# Tuning an antibody against a DUF2917 protein

The target is a DUF2917 domain-containing protein from Paracidovorax, possibly just one domain of it: MQALQPSSAFSVECNTTSDATPPRLCLRHREDGDILLDLPGAVMEAQFEAVDGYLVFTTENTPYEEALHVHWIARDGRVLDAVELSAPYTPAIFANAVLAAPRTVRFTFFNDGRLWSVEVARTPRRQWHGPPYPARRRARWWRPGWLLIAVQ

The starting binder is an antibody Fv: VH: QVQLQESGPGLVKPSETLSLTCTVSGYSISSGNWWGWIRQPPGKGLEWIGSINIRGIANYNPSLKTRVTISVDTSKNQFSLKLSSVTAADTAVYYCARLELEEREGGRPGPYVFGIWGQGTMVTVSS VL: QSALTQPPSASGSPGQSVTISCTGTSSDVRFEYYVSWYQQHPGKAPKLMIYEASNRPSGVPDRFSGSKSGNTASLTVSGLQAEDEADYYCSSVIKKDNFVFGGGTKLTVL

This is the structural model for those sequences.
Amino acid sequence: MQALQPSSAFSVECNTTSDATPPRLCLRHREDGDILLDLPGAVMEAQFEAVDGYLVFTTENTPYEEALHVHWIARDGRVLDAVELSAPYTPAIFANAVLAAPRTVRFTFFNDGRLWSVEVARTPRRQWHGPPYPARRRARWWRPGWLLIAVQ
Amino acid sequence: QVQLQESGPGLVKPSETLSLTCTVSGYSISSGNWWGWIRQPPGKGLEWIGSINIRGIANYNPSLKTRVTISVDTSKNQFSLKLSSVTAADTAVYYCARLELEEREGGRPGPYVFGIWGQGTMVTVSS
Amino acid sequence: QSALTQPPSASGSPGQSVTISCTGTSSDVRFEYYVSWYQQHPGKAPKLMIYEASNRPSGVPDRFSGSKSGNTASLTVSGLQAEDEADYYCSSVIKKDNFVFGGGTKLTVL
């Protein structure tokens, strides 16, 4: 099963909204309770899975300056890649998410009509240029990554 | 053309749950970003209760968070408020509002401000 | 107390100008983009008068103006008319998520 499909593999077990910046979510795998994820965010917006991993979308529930966190996670629970989408003083709603291609999720986020996409590469790739503003990779720029983010 | 109308019981007993519905007409609720509830005790100021987006994600005033649930029903073009364990302090006029600037031309998504309000409905918590 | 402080009252004579202040009580109040002002007549719903500190929505007379400096925002009503007698509320956002109103200012036209 190489293509992404919607997933229910993870459930929210805890939601820490105290002093942490950003807030943290604990996600536990429903079928393998030894897998527990600690991800930034307050809301799990969507999750997808393929044979080689899980794609998870979280937001911080901060309407007036929202952040989207996108994580590619190995089947054993290791975080392999992450991208953040946020801008200062900029509201957003993660919405209209669809599988637009076998390994590509398309969605809207900022209230400006732009259409974003995240593709999961089969193998990590080095990218000459960073993702389009205001998306940012968490990994150092010289490290290969799985997540390819674009805007139309 | 866009209109918001609050509905629900005007009288609620202490310790029970206050339940209100806001019906949106002239506009699809799923076309908006956020929808909010605000209250005003008699002779006092405005208090934001919480807001909800069309994805069903709610954001609440920390002082009320443990007692408040806001929900949206896109099939009925409505959003609602439940406030549990009420006391006399919850007696107020309750407003629903759109958390988005009203735009008639220009098309740009507006800032998150309360541009369109319902008429308000008085809810009394009787002792 | 509220995260936003307003004077409880203000007054002026017809034709004069009155300024109502709104001051954030902590650094968490985000005045950069989130200051708005609402007018409320007795028995009526509030009406948005100013958004983003200084912008007027369509239909609001230009005698209503807003400004900000640091952690203080101001609403100025010039050319006062009898119908300007109302309660005025500022609003802002705490951090990135919590909407907040000031305590309100009753404007009396003498």

The site centers on two target loops, one running from Glu60 to Glu65 and the other carrying Tyr89 and Pro91. At the start, the light chain gathers around Tyr64 and Tyr89, while the heavy chain covers Pro63 and Pro91 and reaches the strand residues Val43 and Glu45.

Binder residues carry H: or L: for the heavy or light chain, and target residues have no prefix. Numbering is sequential along each chain. All structures and outcomes here are computed rather than measured, with each edit's effect inferred from how a structure prediction model scores the interface. Every candidate is built on, and compared with, the best design so far, called the incumbent.

## CDR-L1 and its neighbors

What happens with L:Glu32Val + L:Tyr33Phe + L:Lys96Met? The combination is predicted to diminish binding sharply. In the incumbent, L:Glu32 of CDR-L1 hydrogen-bonds to Tyr89, and L:Tyr33 rests against the same residue. L:Lys96 of CDR-L3 lies along Thr62 and Glu65 and makes a backbone-to-backbone hydrogen bond with Tyr64. All three edits remove polar groups, which may matter here, but the model cannot place this candidate reliably, so its contacts are unknown.

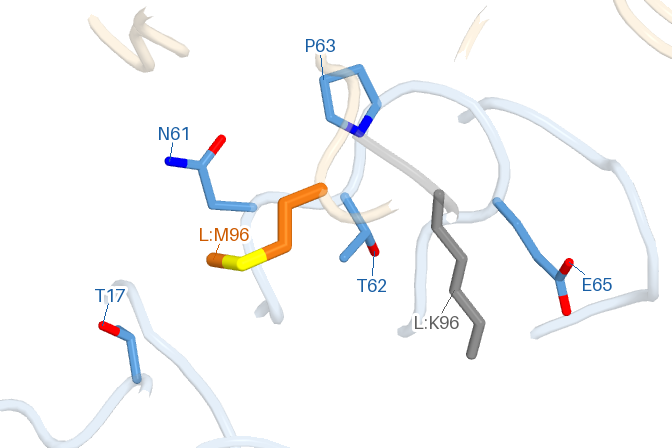
L:Lys96Met is overlaid on the incumbent's pose near Thr62, Pro63 and Glu65, with the old side chain gray, the new one orange and target residues blue. These views use one predicted model apiece and draw its polar contacts as dashes; only those that persist from model to model count as bonds in the text.

How does H:Ile57His + H:Pro109Trp + L:Val93Thr fare? It is far inferior by the score. H:His57 in CDR-H2 still meets Val43, and L:Thr93 in CDR-L3 still meets Tyr64, but both bring polarity to contacts previously made by hydrocarbon side chains. In CDR-H3, a proline that grazes Asp112 becomes a bulky tryptophan that only brushes Tyr89, Pro91 and the target's Asn111. Any of the three could be responsible.

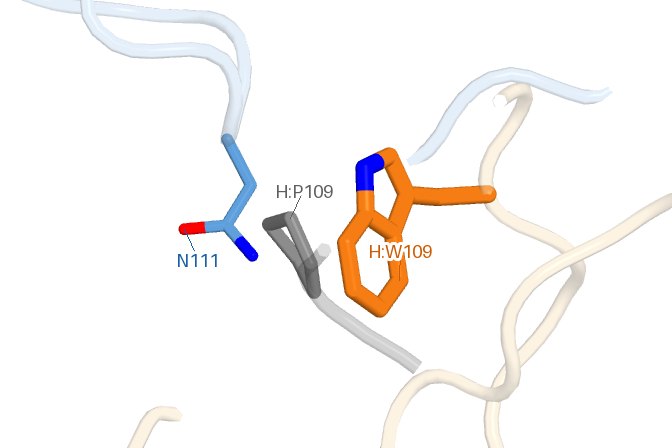
H:Pro109Trp is shown beside the target's Asn111, with the old binder overlaid on the new pose.

What about L:Phe31Met alone? This edit is predicted to boost binding, and it is carried forward. A flexible side chain replaces an aromatic ring in CDR-L1, yet neither makes lasting contact with the target, so the contacts do not explain the gain.

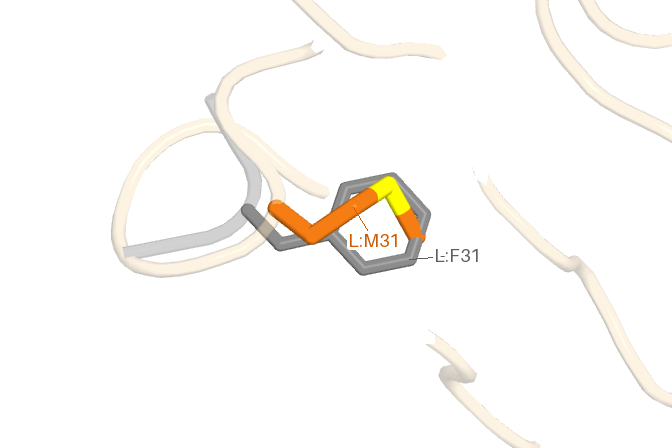
L:Phe31Met is shown with no target residue close enough to draw.

Where does H:Leu99Ile + L:Tyr33Ile + L:Val93Thr land against the new incumbent? It is expected to be a much weaker binder. H:Leu99 in CDR-H3 lightly touches Tyr64, whereas isoleucine has no stable partner. L:Ile33 and L:Thr93 stay against Tyr89 and Tyr64, respectively, while H:Arg55 loses a contact with Phe94. L:Val93Thr has now appeared in two poor candidates, which makes it suspect without isolating it.

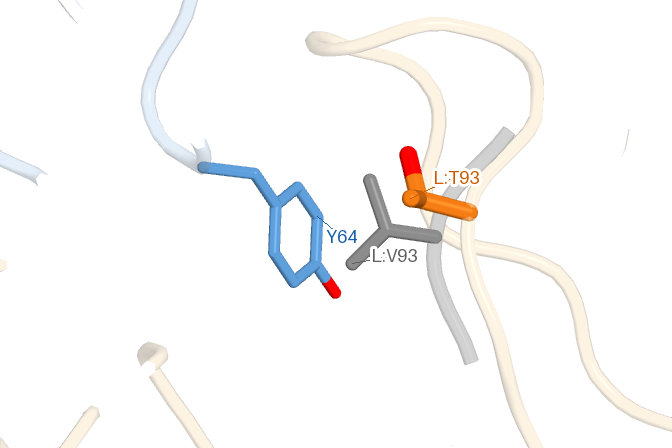
L:Val93Thr is shown next to Tyr64.

What does H:Pro109Ala do? The change is computed to be unfavorable. The proline skims Thr90, Pro91, Phe110 and Asp112, while alanine skims the target's Phe110 and Asn111. H:Arg55 again leaves Phe94. Because proline restricts the backbone, its value may lie in shaping CDR-H3, a reading that also fits the earlier tryptophan candidate.

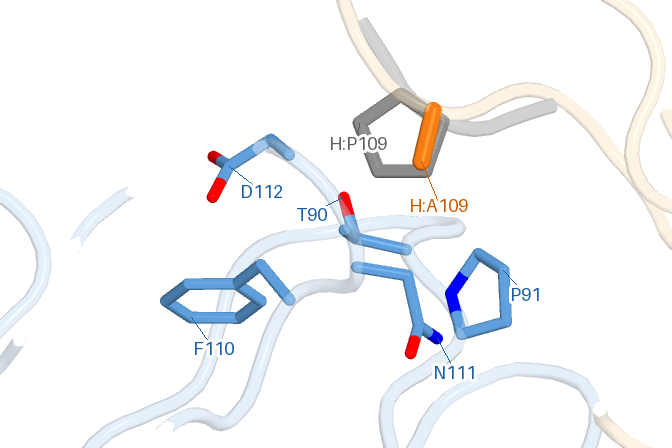
H:Pro109Ala is shown among the target's Thr90, Pro91, Phe110, Asn111 and Asp112.

## Around Tyr64 and Tyr89

How does the interface respond to L:Tyr34Met? Binding is predicted to diminish greatly. This CDR-L1 tyrosine sits against both Tyr64 and Tyr89 and hydrogen-bonds to the Tyr64 backbone. Methionine keeps both packing contacts but has no hydroxyl to make the bond, and L:Glu32 also comes away from Tyr89. Leaving that backbone group without its partner is a plausible cost.

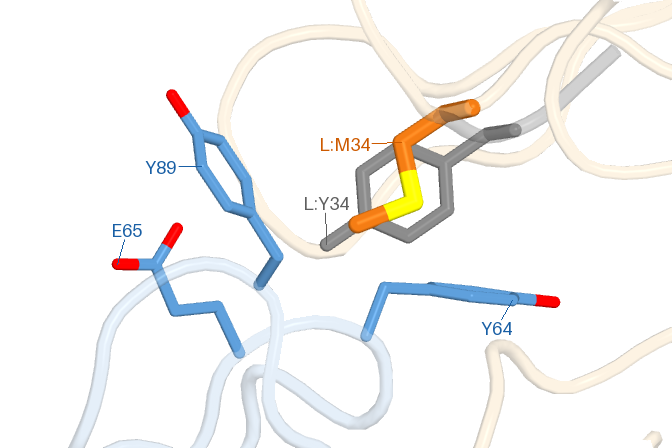
L:Tyr34Met is shown with Tyr64, Glu65 and Tyr89.

And one position earlier, L:Tyr33Asp? It is computed to be strongly unfavorable. Aspartate still touches Tyr89, but the contacts of L:Glu32 with Tyr89 and H:Arg55 with Phe94 disappear. A small, charged group is probably a poor substitute for a broad ring against Tyr89. Phenylalanine and isoleucine were tried here only alongside other edits, so whether a ring alone would suffice is unresolved.

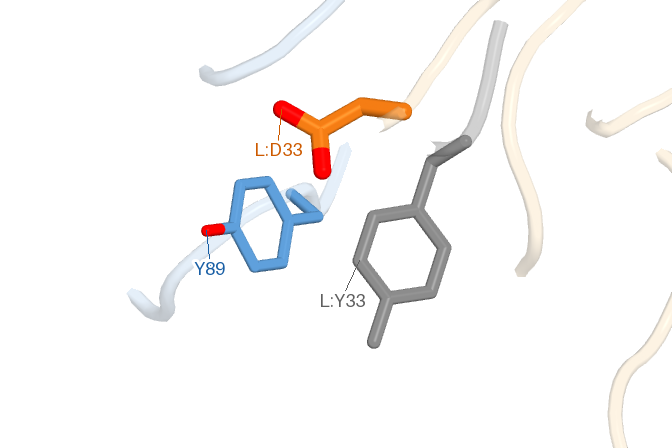
L:Tyr33Asp is shown beside Tyr89.

What comes of H:Pro111Asn + L:Tyr34Arg + L:Phe99Glu? This candidate is superior by the score, and all three edits enter the incumbent. In CDR-H3, H:Pro111 has no persistent contact, but asparagine hydrogen-bonds to the backbones of Tyr64 and Tyr89 and nestles against Tyr64 and Pro91. L:Arg34 gives up the tyrosine's hydrogen bond and packing, merely grazing Tyr64. In CDR-L3, L:Glu99 turns phenylalanine's glancing contact with Tyr64 into a hydrogen bond.

Contacts also rearrange around Asn61, which gains packing from H:Trp34 and hydrogen bonds from H:Asn53 and the H:Ile57 backbone, while losing its bond to the H:Ala58 backbone. H:Arg55 lets go of Phe94 and the Glu45 backbone. H:Asn111 may take over the job of bonding to the Tyr64 backbone, which would explain why losing L:Tyr34 is tolerated here but not with methionine. Still, no single edit can claim the gain.

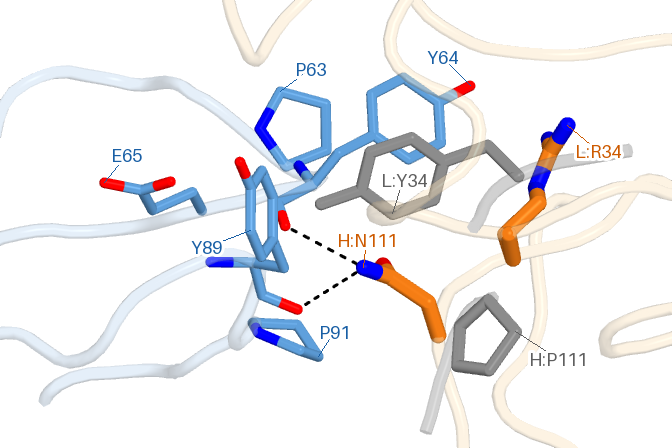
H:Pro111Asn and L:Tyr34Arg are shown with Pro63, Tyr64, Glu65, Tyr89 and Pro91.

## CDR-H2 at Asn61, and CDR-H3

How does H:Asn53Leu + H:Gly110Gln + H:Phe114Gln compare? A far weaker binder is expected. In CDR-H2, leucine cannot reproduce asparagine's hydrogen bond to Asn61 and instead meets Ile93 as the pose shifts. In CDR-H3, the faint contacts of H:Gly110 with Pro91 and H:Phe114 with Tyr64 vanish, and neither glutamine finds a partner. H:Asn111 also loses its backbone bonds and its packing against Tyr64, so the disruption extends beyond the edited residues.

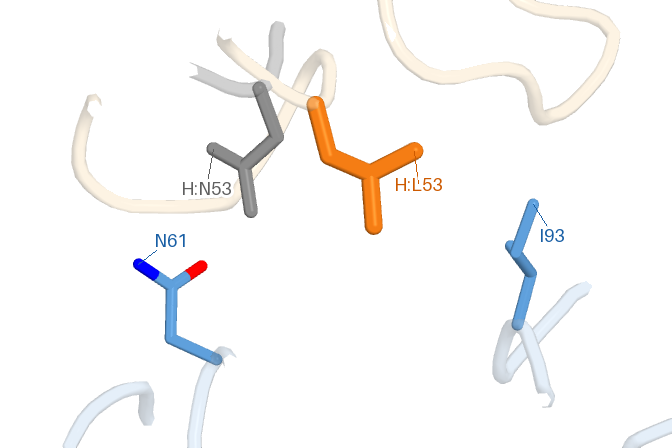
H:Asn53Leu is shown with Asn61 and Ile93.

What is the effect of H:Glu105Ser? Predicted binding is essentially unchanged, and the incumbent stays. Neither side chain settles against the target, which suggests that the charge at this CDR-H3 position matters little.

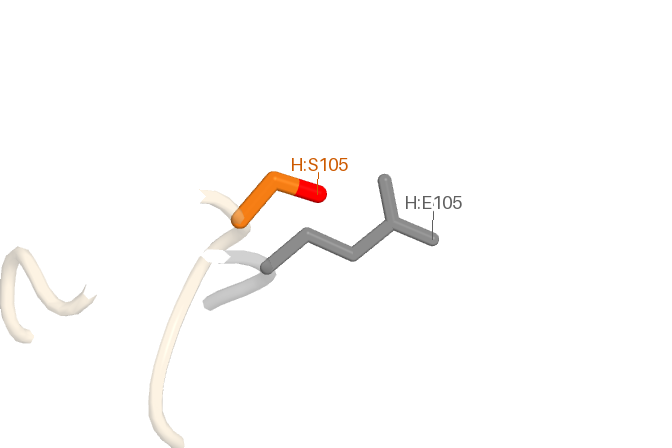
H:Glu105Ser is shown with no target residue within drawing distance.

How about H:Ala58Pro? It is roughly level by the score and is not kept. Both residues only brush Asn61, although L:Arg30 loses a hydrogen bond to Tyr89 elsewhere. Proline lacks a backbone NH, but this CDR-H2 position has already given up its backbone bond to Asn61, so there may be little to lose.

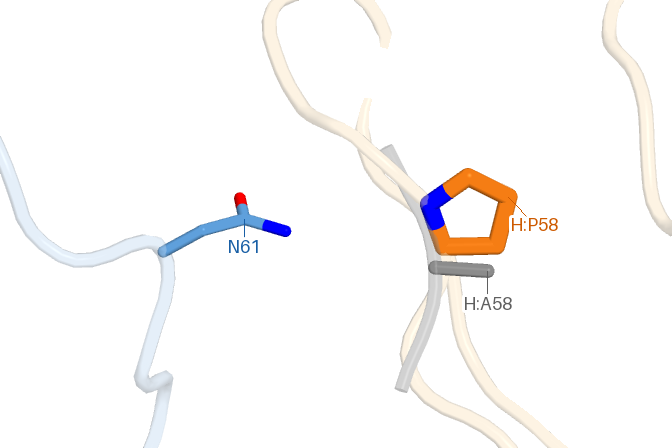
H:Ala58Pro is shown next to Asn61.

What follows from H:Asn53Asp? The edit is predicted to diminish binding. Aspartate has nearly the same shape, yet the hydrogen bond to Asn61 fades to a marginal touch. L:Arg30 trades its bond to Tyr89 for a salt bridge with Glu65, and L:Tyr33 loses contact with Tyr64 and Glu65. Position H:53 may need a hydrogen-bond donor, which neither the aspartate nor the leucine side chain supplies.

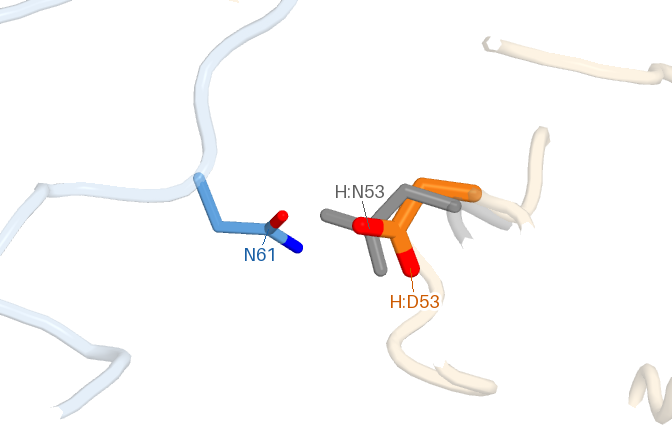
H:Asn53Asp is shown beside Asn61.

Where does H:Asn59His lead? It is expected to give a stronger binder, and it is carried forward. Histidine preserves this CDR-H2 position's hydrogen bond to the Asn61 backbone and adds contact with Thr62. Elsewhere, H:Trp34 reaches Thr62, H:Asn111 settles against Tyr89, and L:Arg30 pairs with Glu65. In exchange, the H:Ile57 backbone bond to Asn61 goes, as do the L:Arg30 bond and L:Glu32 packing at Tyr89. The ring probably helps by adding surface while retaining the polar link.

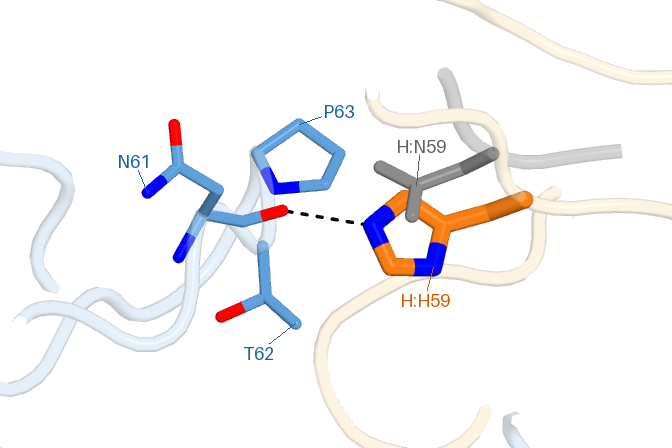
H:Asn59His is shown with Asn61, Thr62 and Pro63.

What does H:Leu101Thr change? It is computed to be about neutral, so leucine stays. Leucine rests on Pro91, while the shorter threonine makes no consistent contact. This CDR-H3 contact appears dispensable, perhaps because H:Asn111 and H:Tyr112 also cover Pro91.

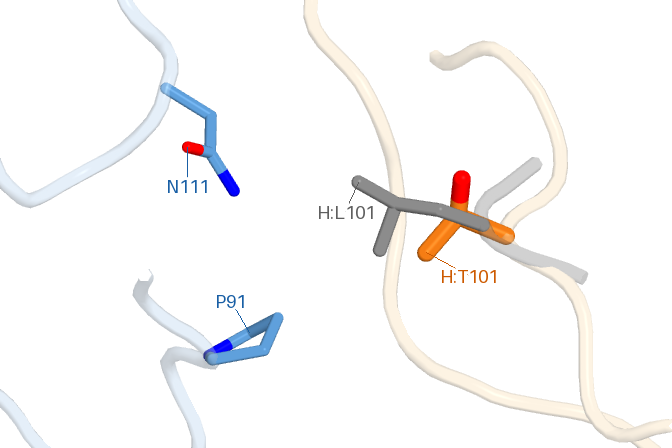
H:Leu101Thr is shown near the target's Pro91 and Asn111.

## What this target wants

The best design carries L:Phe31Met + H:Pro111Asn + L:Tyr34Arg + L:Phe99Glu + H:Asn59His. Its interface is confidently modelled, and it is far superior to the start by the score.

Its sequence is: VH: QVQLQESGPGLVKPSETLSLTCTVSGYSISSGNWWGWIRQPPGKGLEWIGSINIRGIAHYNPSLKTRVTISVDTSKNQFSLKLSSVTAADTAVYYCARLELEEREGGRPGNYVFGIWGQGTMVTVSS VL: QSALTQPPSASGSPGQSVTISCTGTSSDVRMEYRVSWYQQHPGKAPKLMIYEASNRPSGVPDRFSGSKSGNTASLTVSGLQAEDEADYYCSSVIKKDNEVFGGGTKLTVL

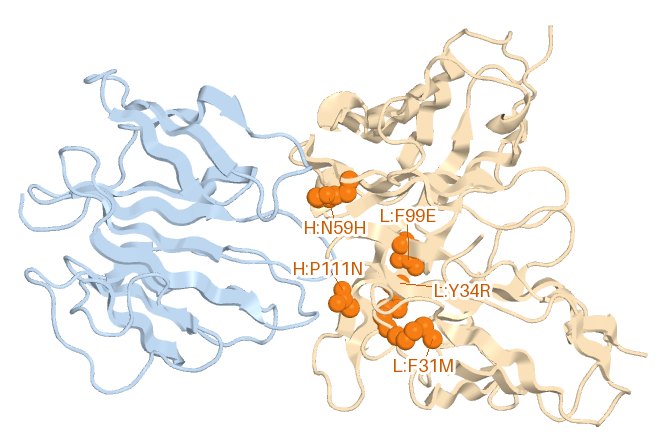
The whole complex is shown with the target pale blue, the binder pale orange and the side chains that differ from the start as orange spheres.

The predictions favor a binder that surrounds Tyr64 with both packing and hydrogen bonds. A small amide at H:111 bonds to the backbones of Tyr64 and Tyr89, while L:Glu99 and the L:Lys96 backbone also bond to Tyr64. H:Leu99, H:Tyr112 and L:Val93 supply hydrophobic surface around it. Against Tyr89, tyrosine remains the preferred residue at L:33, with L:Arg34 alongside.

At Asn61 and Thr62, the predictions favor hydrogen-bonding side chains, namely asparagine at H:53 and histidine at H:59, backed by the ring of H:Trp34. H:Ile57 covers Ala42 and Val43. Basic residues meet the target's acids, pairing H:Arg55 with Glu45, H:Lys65 with Asp19, L:Arg30 with Glu65 and L:Lys96 with Glu60, though no candidate tests these pairs in isolation. Proline is favored at H:109, and methionine at L:31 despite its lack of a lasting contact.

The predictions disfavor aspartate at L:33 or H:53, and removing a partner of the Tyr64 backbone without supplying another. Positions H:58, H:101 and H:105 look more forgiving, at least for the edits tried.